# Reading a nanobody interface on a Bacillales group-specific protein

The target is a protein from Bacillales annotated as a group-specific protein, and the sequence here may be just one domain of it. The binder is a 117-residue nanobody. All structures and binding outcomes below come from computation, not from measurement.

Target sequence: MLKRVLLHICIFLLFSPNTMAQTQEIQIFDINQDMVIKHLPISTDIQQEVEYILKGINGVYVKYNPIPNTGLMIRIPLEPTIMVRTQWFDDLVDEVTLIFTDHESPYLMVFDDENKPYFLTFKGDTIKLLTLLNFY

Starting nanobody: QVQLQESGGGLVQPGGSLRLSCAASGSSIRNYYMGWYRQAPGKQRELVAAISDAGGTAYADSVKGRFTISRDNAKNTVYLQMNSLKPEDTAVYYCTALRVGRGEQYWGQGTQVTVSS

The two are predicted to dock like this:
């Protein structure tokens, strides 16, 4: 819990301090502008699409700096939690952060039960999720 | 910077077909999510179809099974094949390009589609 709160504080210092009180909503953070640019409610359709993405996890993100200097992060709370069982991560997940950069495929961040962050790659297309988020 | 130009609109009878094209210039669309929106007079702009850089697609419920989005990265062009057209499909159709990692979105000027007897 404390490590997750500290990591969320670091991400939320990039987002906004007030977003910690809204754990049941989706937040879209623009790294370039250093701000949350959109808030959305969670929904069953979005939860199902995130579950599809989580089932597509196929490795660990191994680049030098997993939190990029530019790009977009989409924090999606999950209710109910989703059990993720892979060789790289095996735990209940109560949120997923999707990370979009300019030069590579998106990847994701999740926390384990000790609030340690894991950055994971996945197979699967984000187009349906982005459509559900009204990103167009 | 990406510039988008739509073409292929026009007048067509109900049940007919049209193929819209969106030609991009200025940059390759290879890394862009591409989409088609439409707007009828007095209505809000709505998503019709979208296609990711990896080729995944999404469609509005009102057009599923009738419309197909595709891309040809070598020609820097996105297409919307519209079949079984209905009067409700009458609108200006806009092409859009989205670079998610940069937060950049570009729009074309639109092409009119009119479905009428």
């Amino acid at each position: 819990m404390l490590k997750r709160v500290l990591l969320h504080i670091c991400i939320f210092l990039l987002f906004s301090p007030n977003t910690m009180a809204q754990t049941q909503e989706i937040q879209i953070f623009d790294i370039n502008q250093d701000m949350v640019i959109k808030h959305l409610p969670i929904s069953t359709d979005i939860q199902q699409e995130v579950e599809y993405i989580l089932k597509g996890i196929n490795g660990v993100y191994v680049k030098y700096n997993p939190i990029p200097n530019t790009g977009l992060m989409i924090r999606i709370p999950l209710e109910p939690t989703i059990m993720v069982r892979t060789q790289w991560f095996d735990d209940l997940v109560d949120e997923v952060t999707l990370i979009f950069t300019d030069h590579e495929s998106p990847y994701l961040m999740v926390f384990d039960d000790e609030n340690k962050p894991y950055f994971l790659t996945f197979k699967g297309d984000t187009i349906k999720l982005l459509t559900l988020l009204n990103f167009y | 910077q990406v510039q988008l130009q739509e073409s292929g609109g026009g007048l067509v009878q109900p049940g007919g077909s049209l193929r819209l094209s969106c030609a991009a210039s200025g940059s390759s669309i290879r890394n862009y999510y591409m989409g088609w929106y439409r707007q009828a007079p007095g209505k809000q702009r709505e998503l019709v179809a979208a296609i990711s850089d990896a080729g995944g697609t999404a469609y509005a419920d009102s057009v599923k099974g009738r419309f197909t989005i595709s891309r040809d990265n070598a020609k820097n062009t996105v297409y919307l094949q519209m079949n079984s057209l209905k009067p409700e499909d009458t609108a200006v159709y806009y092409c859009t390009a989205l670079r998610v990692g940069r937060g950049e979105q570009y729009w074309g000027q639109g092409t009119q589609v009119t479905v009428s007897s």

The site includes a helical stretch of the target from T126 to T131, with D125 just before it and the aromatic pair F135 and Y136 at the end of the chain. It also takes in F100, on a strand, and the nearby loop residue D102. Residues are numbered sequentially along each chain, with no antibody numbering scheme.

Each variant is built on the best design so far, the current lead, and compared with it.

## Q105→F

The binder's Q105, in CDR3, only grazes target F135 and Y136. The Q105→F variant is predicted to associate less readily than the starting design. The new ring does pack against Y136, so the contacts don't explain the loss.

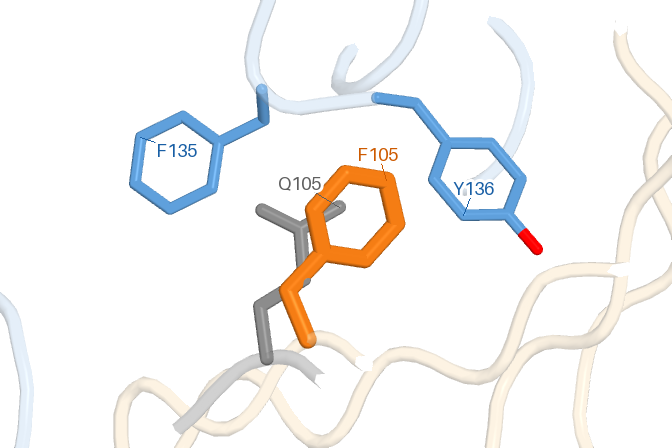
Q105→F beside target F135 and Y136, with the old side chain in gray, the new one in orange and target residues in blue. Throughout, dashed lines are the polar contacts of just the one model drawn; the text follows the consensus of the predictions, so the two can differ.

## N31→I

N31, in the binder's CDR1, has no lasting contact with the target. When you put isoleucine there, predicted affinity stays about level. I31 finds no steady partner either, which probably explains why going from polar to hydrophobic matters so little here. The starting design remains the current lead.

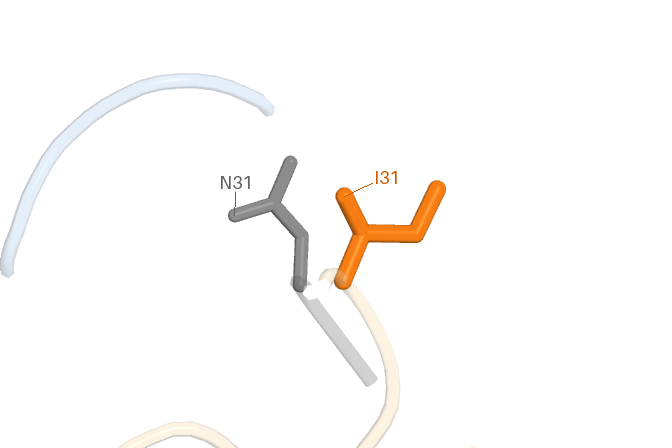
N31→I, with no target residue close enough to be drawn.

## A50→F/R102→K

The binder's A50, in CDR2, rests against target I127 and Y136, while its R102, in CDR3, packs on target D102 and forms a salt bridge with it. The modelled hold on the target becomes far looser with this pair. No reliable bound arrangement emerges. Lysine keeps the positive charge, so a phenyl ring crowding the space of a methyl group is the likelier cause, though neither substitution is tested alone.

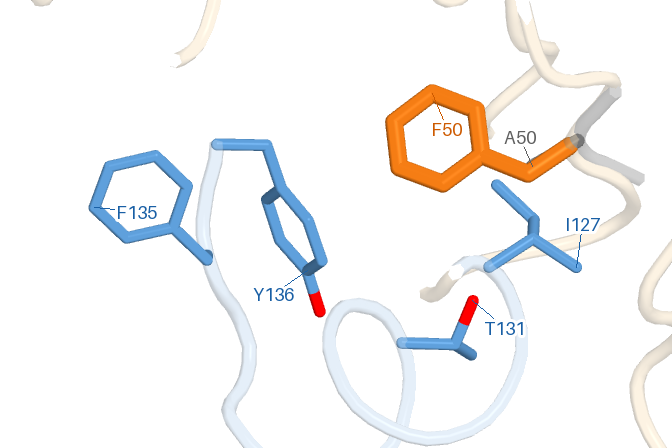
A50→F among target I127, T131, F135 and Y136.

## A50→R/R102→W

The same binder positions change, with arginine replacing the alanine against target I127 and Y136, and tryptophan replacing the arginine paired with target D102. The prediction flags a large affinity loss, and the binder again cannot be placed with confidence. Both variants put a big side chain at position 50, which suggests limited room, but this one also gives up a salt bridge.

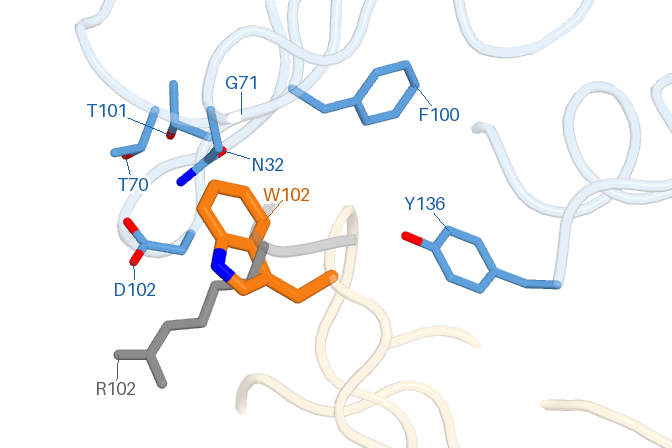
R102→W with target N32, T70, G71, F100, T101, D102 and Y136.

## Q105→P

Proline replaces the binder glutamine that brushes target F135 and Y136. This variant is expected to bind less readily than the current lead. P105 makes no steady contact, and the salt bridge from binder R99 to target D102 disappears. Proline restricts the backbone, so it may shift the rest of CDR3.

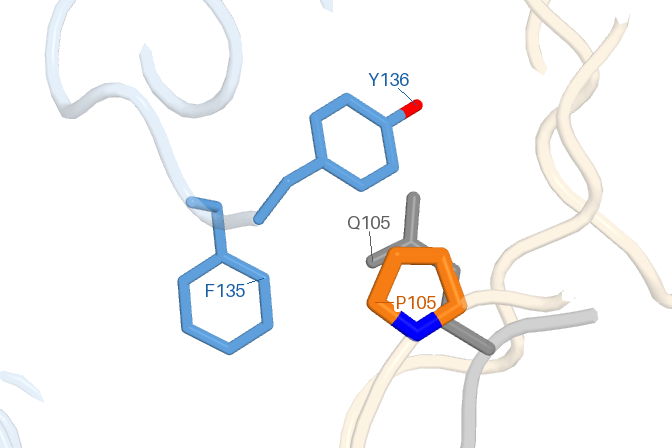
Q105→P near target F135 and Y136.

## G56→D/V100→I

The binder's G56, in CDR2, hydrogen-bonds through its backbone to target D125, and its V100, in CDR3, packs against target F100 and F135. With both substitutions in, computed affinity falls sharply. There is no trustworthy complex to inspect. Aspartate could repel D125 or strain a turn suited to glycine, and isoleucine could overfill the space beside the rings, but the two effects can't be separated.

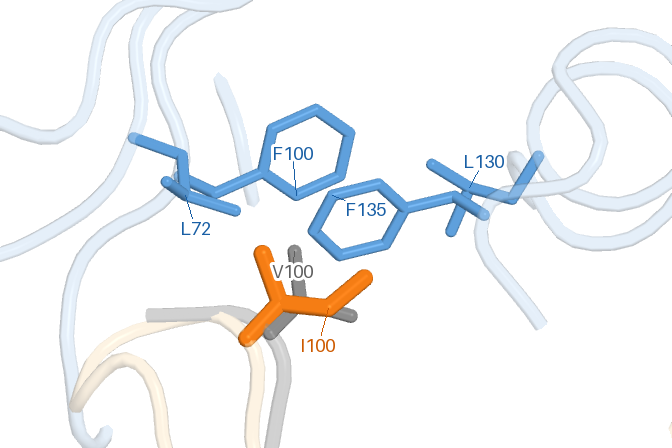
V100→I among target L72, F100, L130 and F135.

## L98→M

L98, in the binder's CDR3, lies against target F135 and Y136. With methionine there, the predicted hold is neither clearly tighter nor looser. M98 touches the same rings, suggesting that either medium-sized hydrophobic side chain will serve. The current lead keeps its leucine.

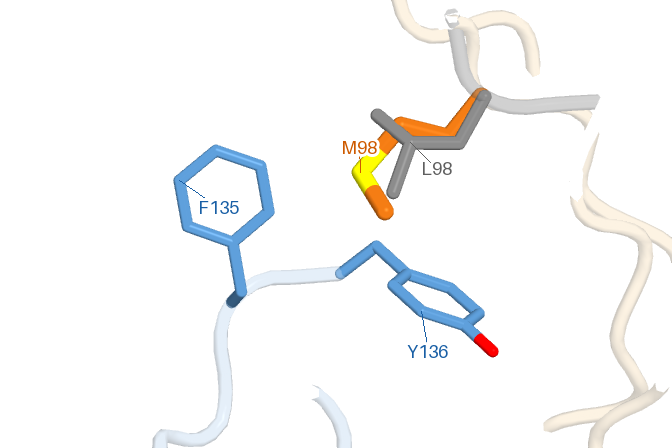
L98→M against target F135 and Y136.

## I51→V/S52→G

In the binder's CDR2, I51 hardly reaches target I127, whereas S52 packs on it and hydrogen-bonds to target D125. This pair registers as a predicted drop in affinity.

V51 stays marginal, and G52 only skims D125 and I127. Binder A54 gains a backbone hydrogen bond to D125, but binder D53 also comes close to that like charge. Losing the serine hydroxyl and bringing the acids together plausibly outweighs the new bond.

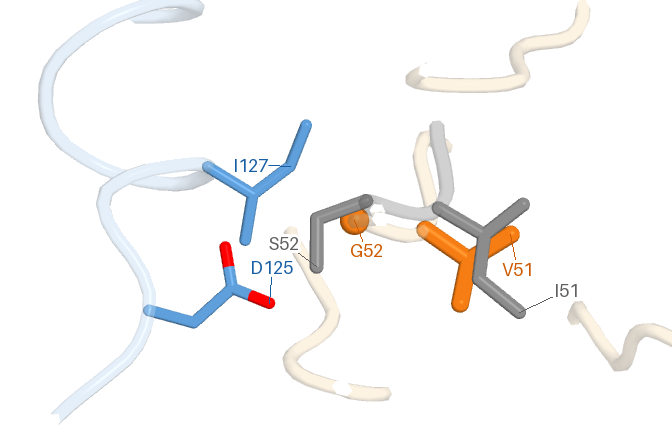
I51→V/S52→G beside target D125 and I127.

## S52→N/G56→Q

These substitutions replace the binder's S52 and G56, both hydrogen-bonded to target D125. The variant is predicted to associate far less readily than the current lead, and no convincing binding position is found. Amides can donate hydrogen bonds, but the larger side chains may not fit where CDR2 approaches so closely.

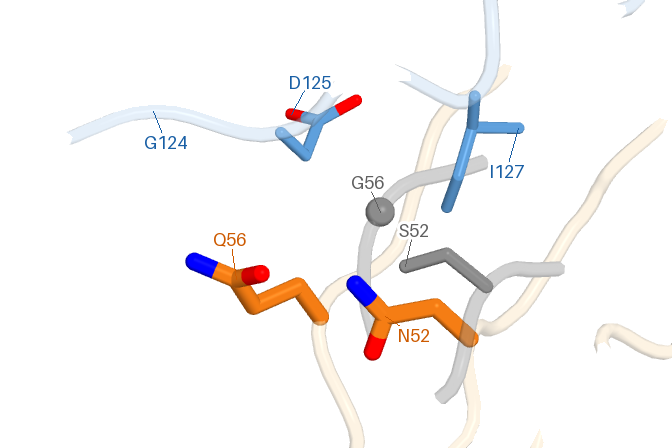
S52→N/G56→Q with target G124, D125 and I127.

## A58→V/G103→N

The binder's A58, in CDR2, packs on target K128, and its G103, in CDR3, has no stable contact. Put in valine and asparagine, and predicted affinity rises, making this the current lead.

V58 spreads across target I127, K128 and T131, while binder N103 hydrogen-bonds to target D30 and packs on L72. Binder L47 loses its contact with T131, and A50 its contact with I127. Valine seems to cover the helix better and asparagine extends the interface, so either or both could be responsible.

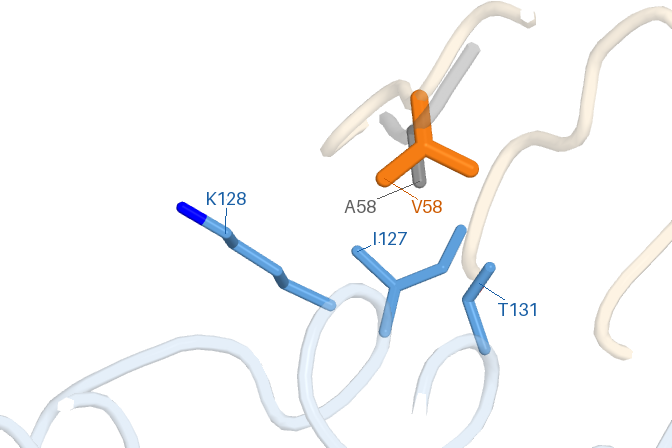
A58→V against target I127, K128 and T131.

## R99→Y/R102→Y

Both of these arginines in the binder's CDR3 form salt bridges with target D102. Swapping them for tyrosines loosens the modelled hold. Each tyrosine hydrogen-bonds to D102, and Y102 also packs on it, but binder N103 loses its bond to target D30. Neutral hydroxyls are probably a poor exchange for positive charge beside this aspartate.

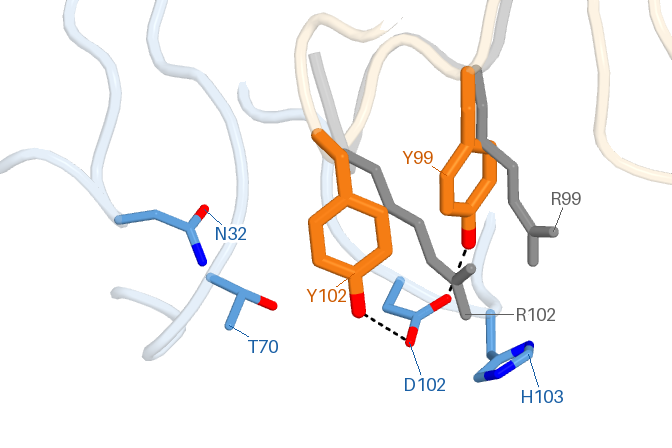
R99→Y/R102→Y with target N32, T70, D102 and H103.

## N31→I/G101→A

The binder's N31 has no steady partner, and its G101, in CDR3, lightly touches target G71, L72, F100, T101 and D102. The prediction signals an affinity gain, and the pair joins the current lead.

I31 now packs on target D102, A101 on target T101 and D102, and binder N103 on target I37. Meanwhile binder R102 lets go of D102, and V58 of target T131. Closer packing on this loop appears to compensate for the lost salt bridge. N31→I alone was neutral in the starting design, so it may need A101 or the intervening substitutions to contribute.

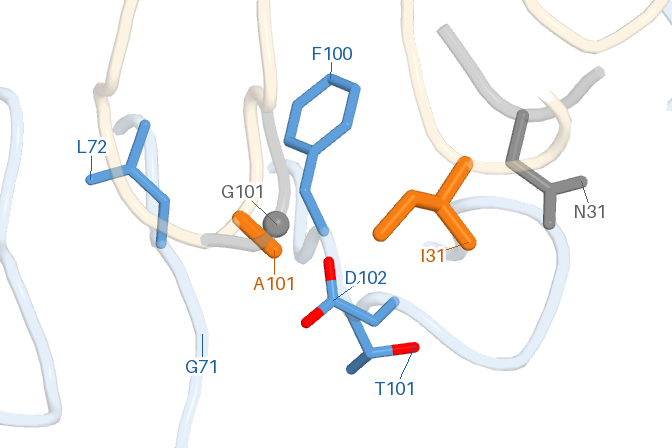
N31→I/G101→A with target G71, L72, F100, T101 and D102.

## S52→T

Threonine adds a methyl group to binder S52, which hydrogen-bonds to target D125 and packs on I127. The variant is computed to bind far less readily than the current lead.

T52 still touches I127, and binder A50 regains contact with it, but both position 52 and binder G56 lose their hydrogen bonds to D125. Binder V58 also leaves target K128. The branched side chain likely pushes CDR2 out of place, so keeping a hydroxyl is not enough.

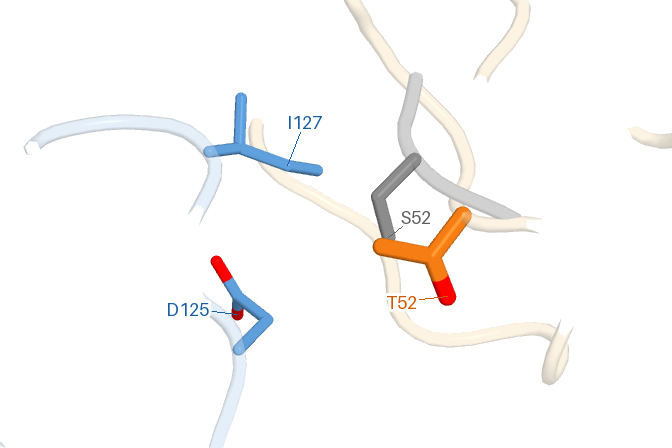
S52→T beside target D125 and I127.

## Y33→L/S52→T

The binder's Y33, in CDR1, hydrogen-bonds to target T126 and packs on I127, L130 and Y136, while S52 engages D125 and I127. When both are replaced, expected affinity falls steeply.

L33 keeps only Y136, and T52 only I127. The G56 bond to D125 and the V58 contact with K128 vanish again. Leucine lacks tyrosine's reach and hydroxyl, but S52→T alone already brings a large predicted loss, leaving the cost of Y33→L uncertain.

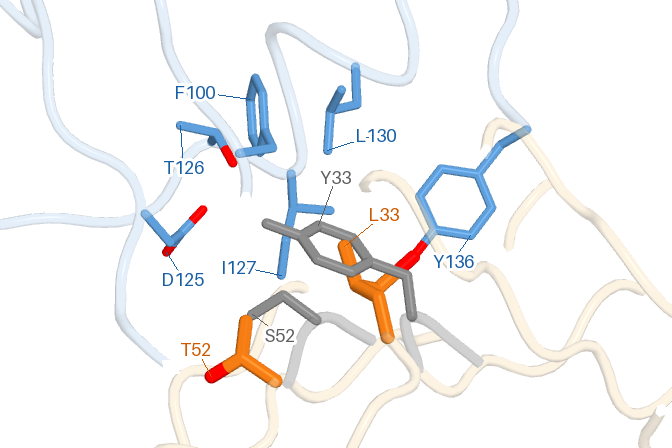
Y33→L/S52→T with target F100, D125, T126, I127, L130 and Y136.

## I31→N/V58→H

Binder I31 rests on target D102, and V58 on target I127 and K128. Restoring asparagine and introducing histidine makes the predicted hold much looser.

N31 just grazes target H103, and H58 retains only I127, although binder R102 recovers its salt bridge with target D102. The larger, more polar histidine may sit badly on the helix, but the lost I31 packing could matter too.

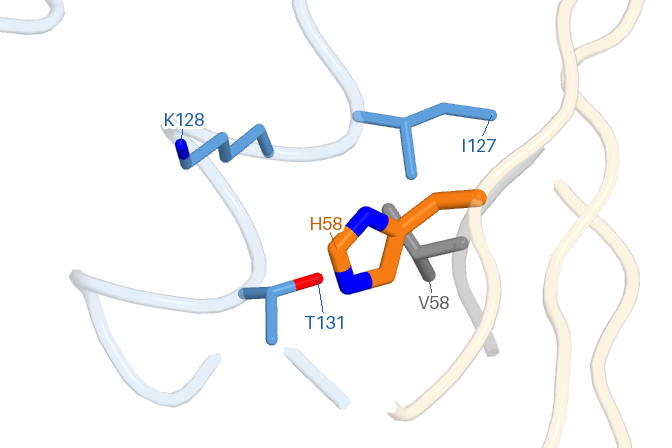
V58→H beside target I127, K128 and T131.

## Q105→F

The binder's Q105 still makes only glancing contact with target F135 and Y136. In this background, phenylalanine registers as a predicted affinity gain, and the variant becomes the current lead.

F105 packs on Y136, while binder Y33 stops touching that residue and framework Y37 loses its hydrogen bond to the Y136 backbone. The same substitution made the same ring contact in the starting design, yet fared worse. The intervening changes may seat CDR3 differently, but the contacts don't settle why the outcome reverses.

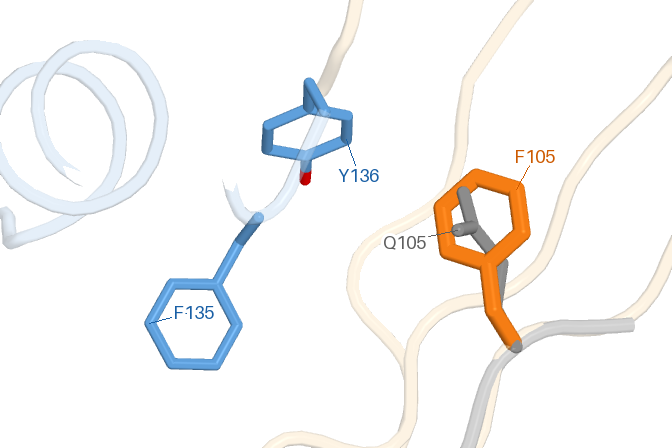
Q105→F in the later background, beside target F135 and Y136.

## What this target wants from a binder

The best design overall carries N31→I/A58→V/G101→A/G103→N/Q105→F. It is predicted to bind far better than the starting nanobody, with a confidently modelled interface.

Final sequence: QVQLQESGGGLVQPGGSLRLSCAASGSSIRIYYMGWYRQAPGKQRELVAAISDAGGTVYADSVKGRFTISRDNAKNTVYLQMNSLKPEDTAVYYCTALRVARNEFYWGQGTQVTVSS

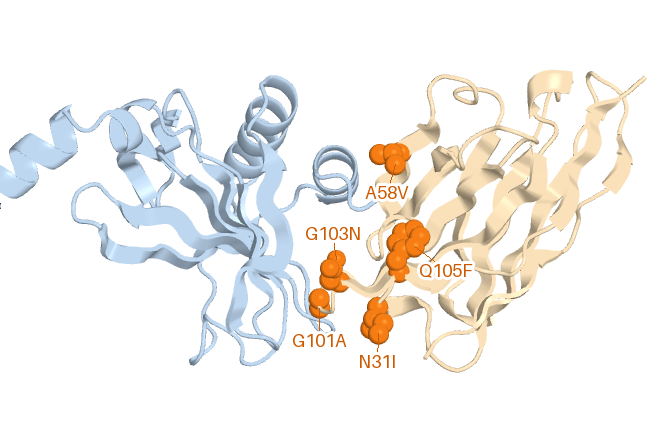
The final complex, with the target in pale blue, the binder in pale orange and side chains that differ from the start as orange spheres.

At target D125, the predictions favor a compact CDR2, with S52 and the G56 backbone supplying hydrogen bonds. Along the helix, the preferred design uses binder Y33 to bond to T126 and cover I127 and L130, and a small hydrophobic V58 against I127 and K128.

The target's aromatic residues appear to suit hydrophobic partners. Binder Y37, L47, A50, L98 and F105 surround Y136, with L98 also reaching F135, and binder V100 meets target F100 and L130. Methionine does about as well at position 98, while F105 helps only in the later background.

Around target D102, the predictions favor a positive charge from binder R99 together with close packing from I31 and A101. Binder R102 and N103 extend the interface to target N32 and I37.

The predictions argue most directly against threonine at binder position 52 and proline at 105. With less certainty, since these changes come in pairs, they also disfavor glycine or asparagine at 52, bulk at 50, replacing G56, histidine at 58, and trading both R99 and R102 for tyrosine.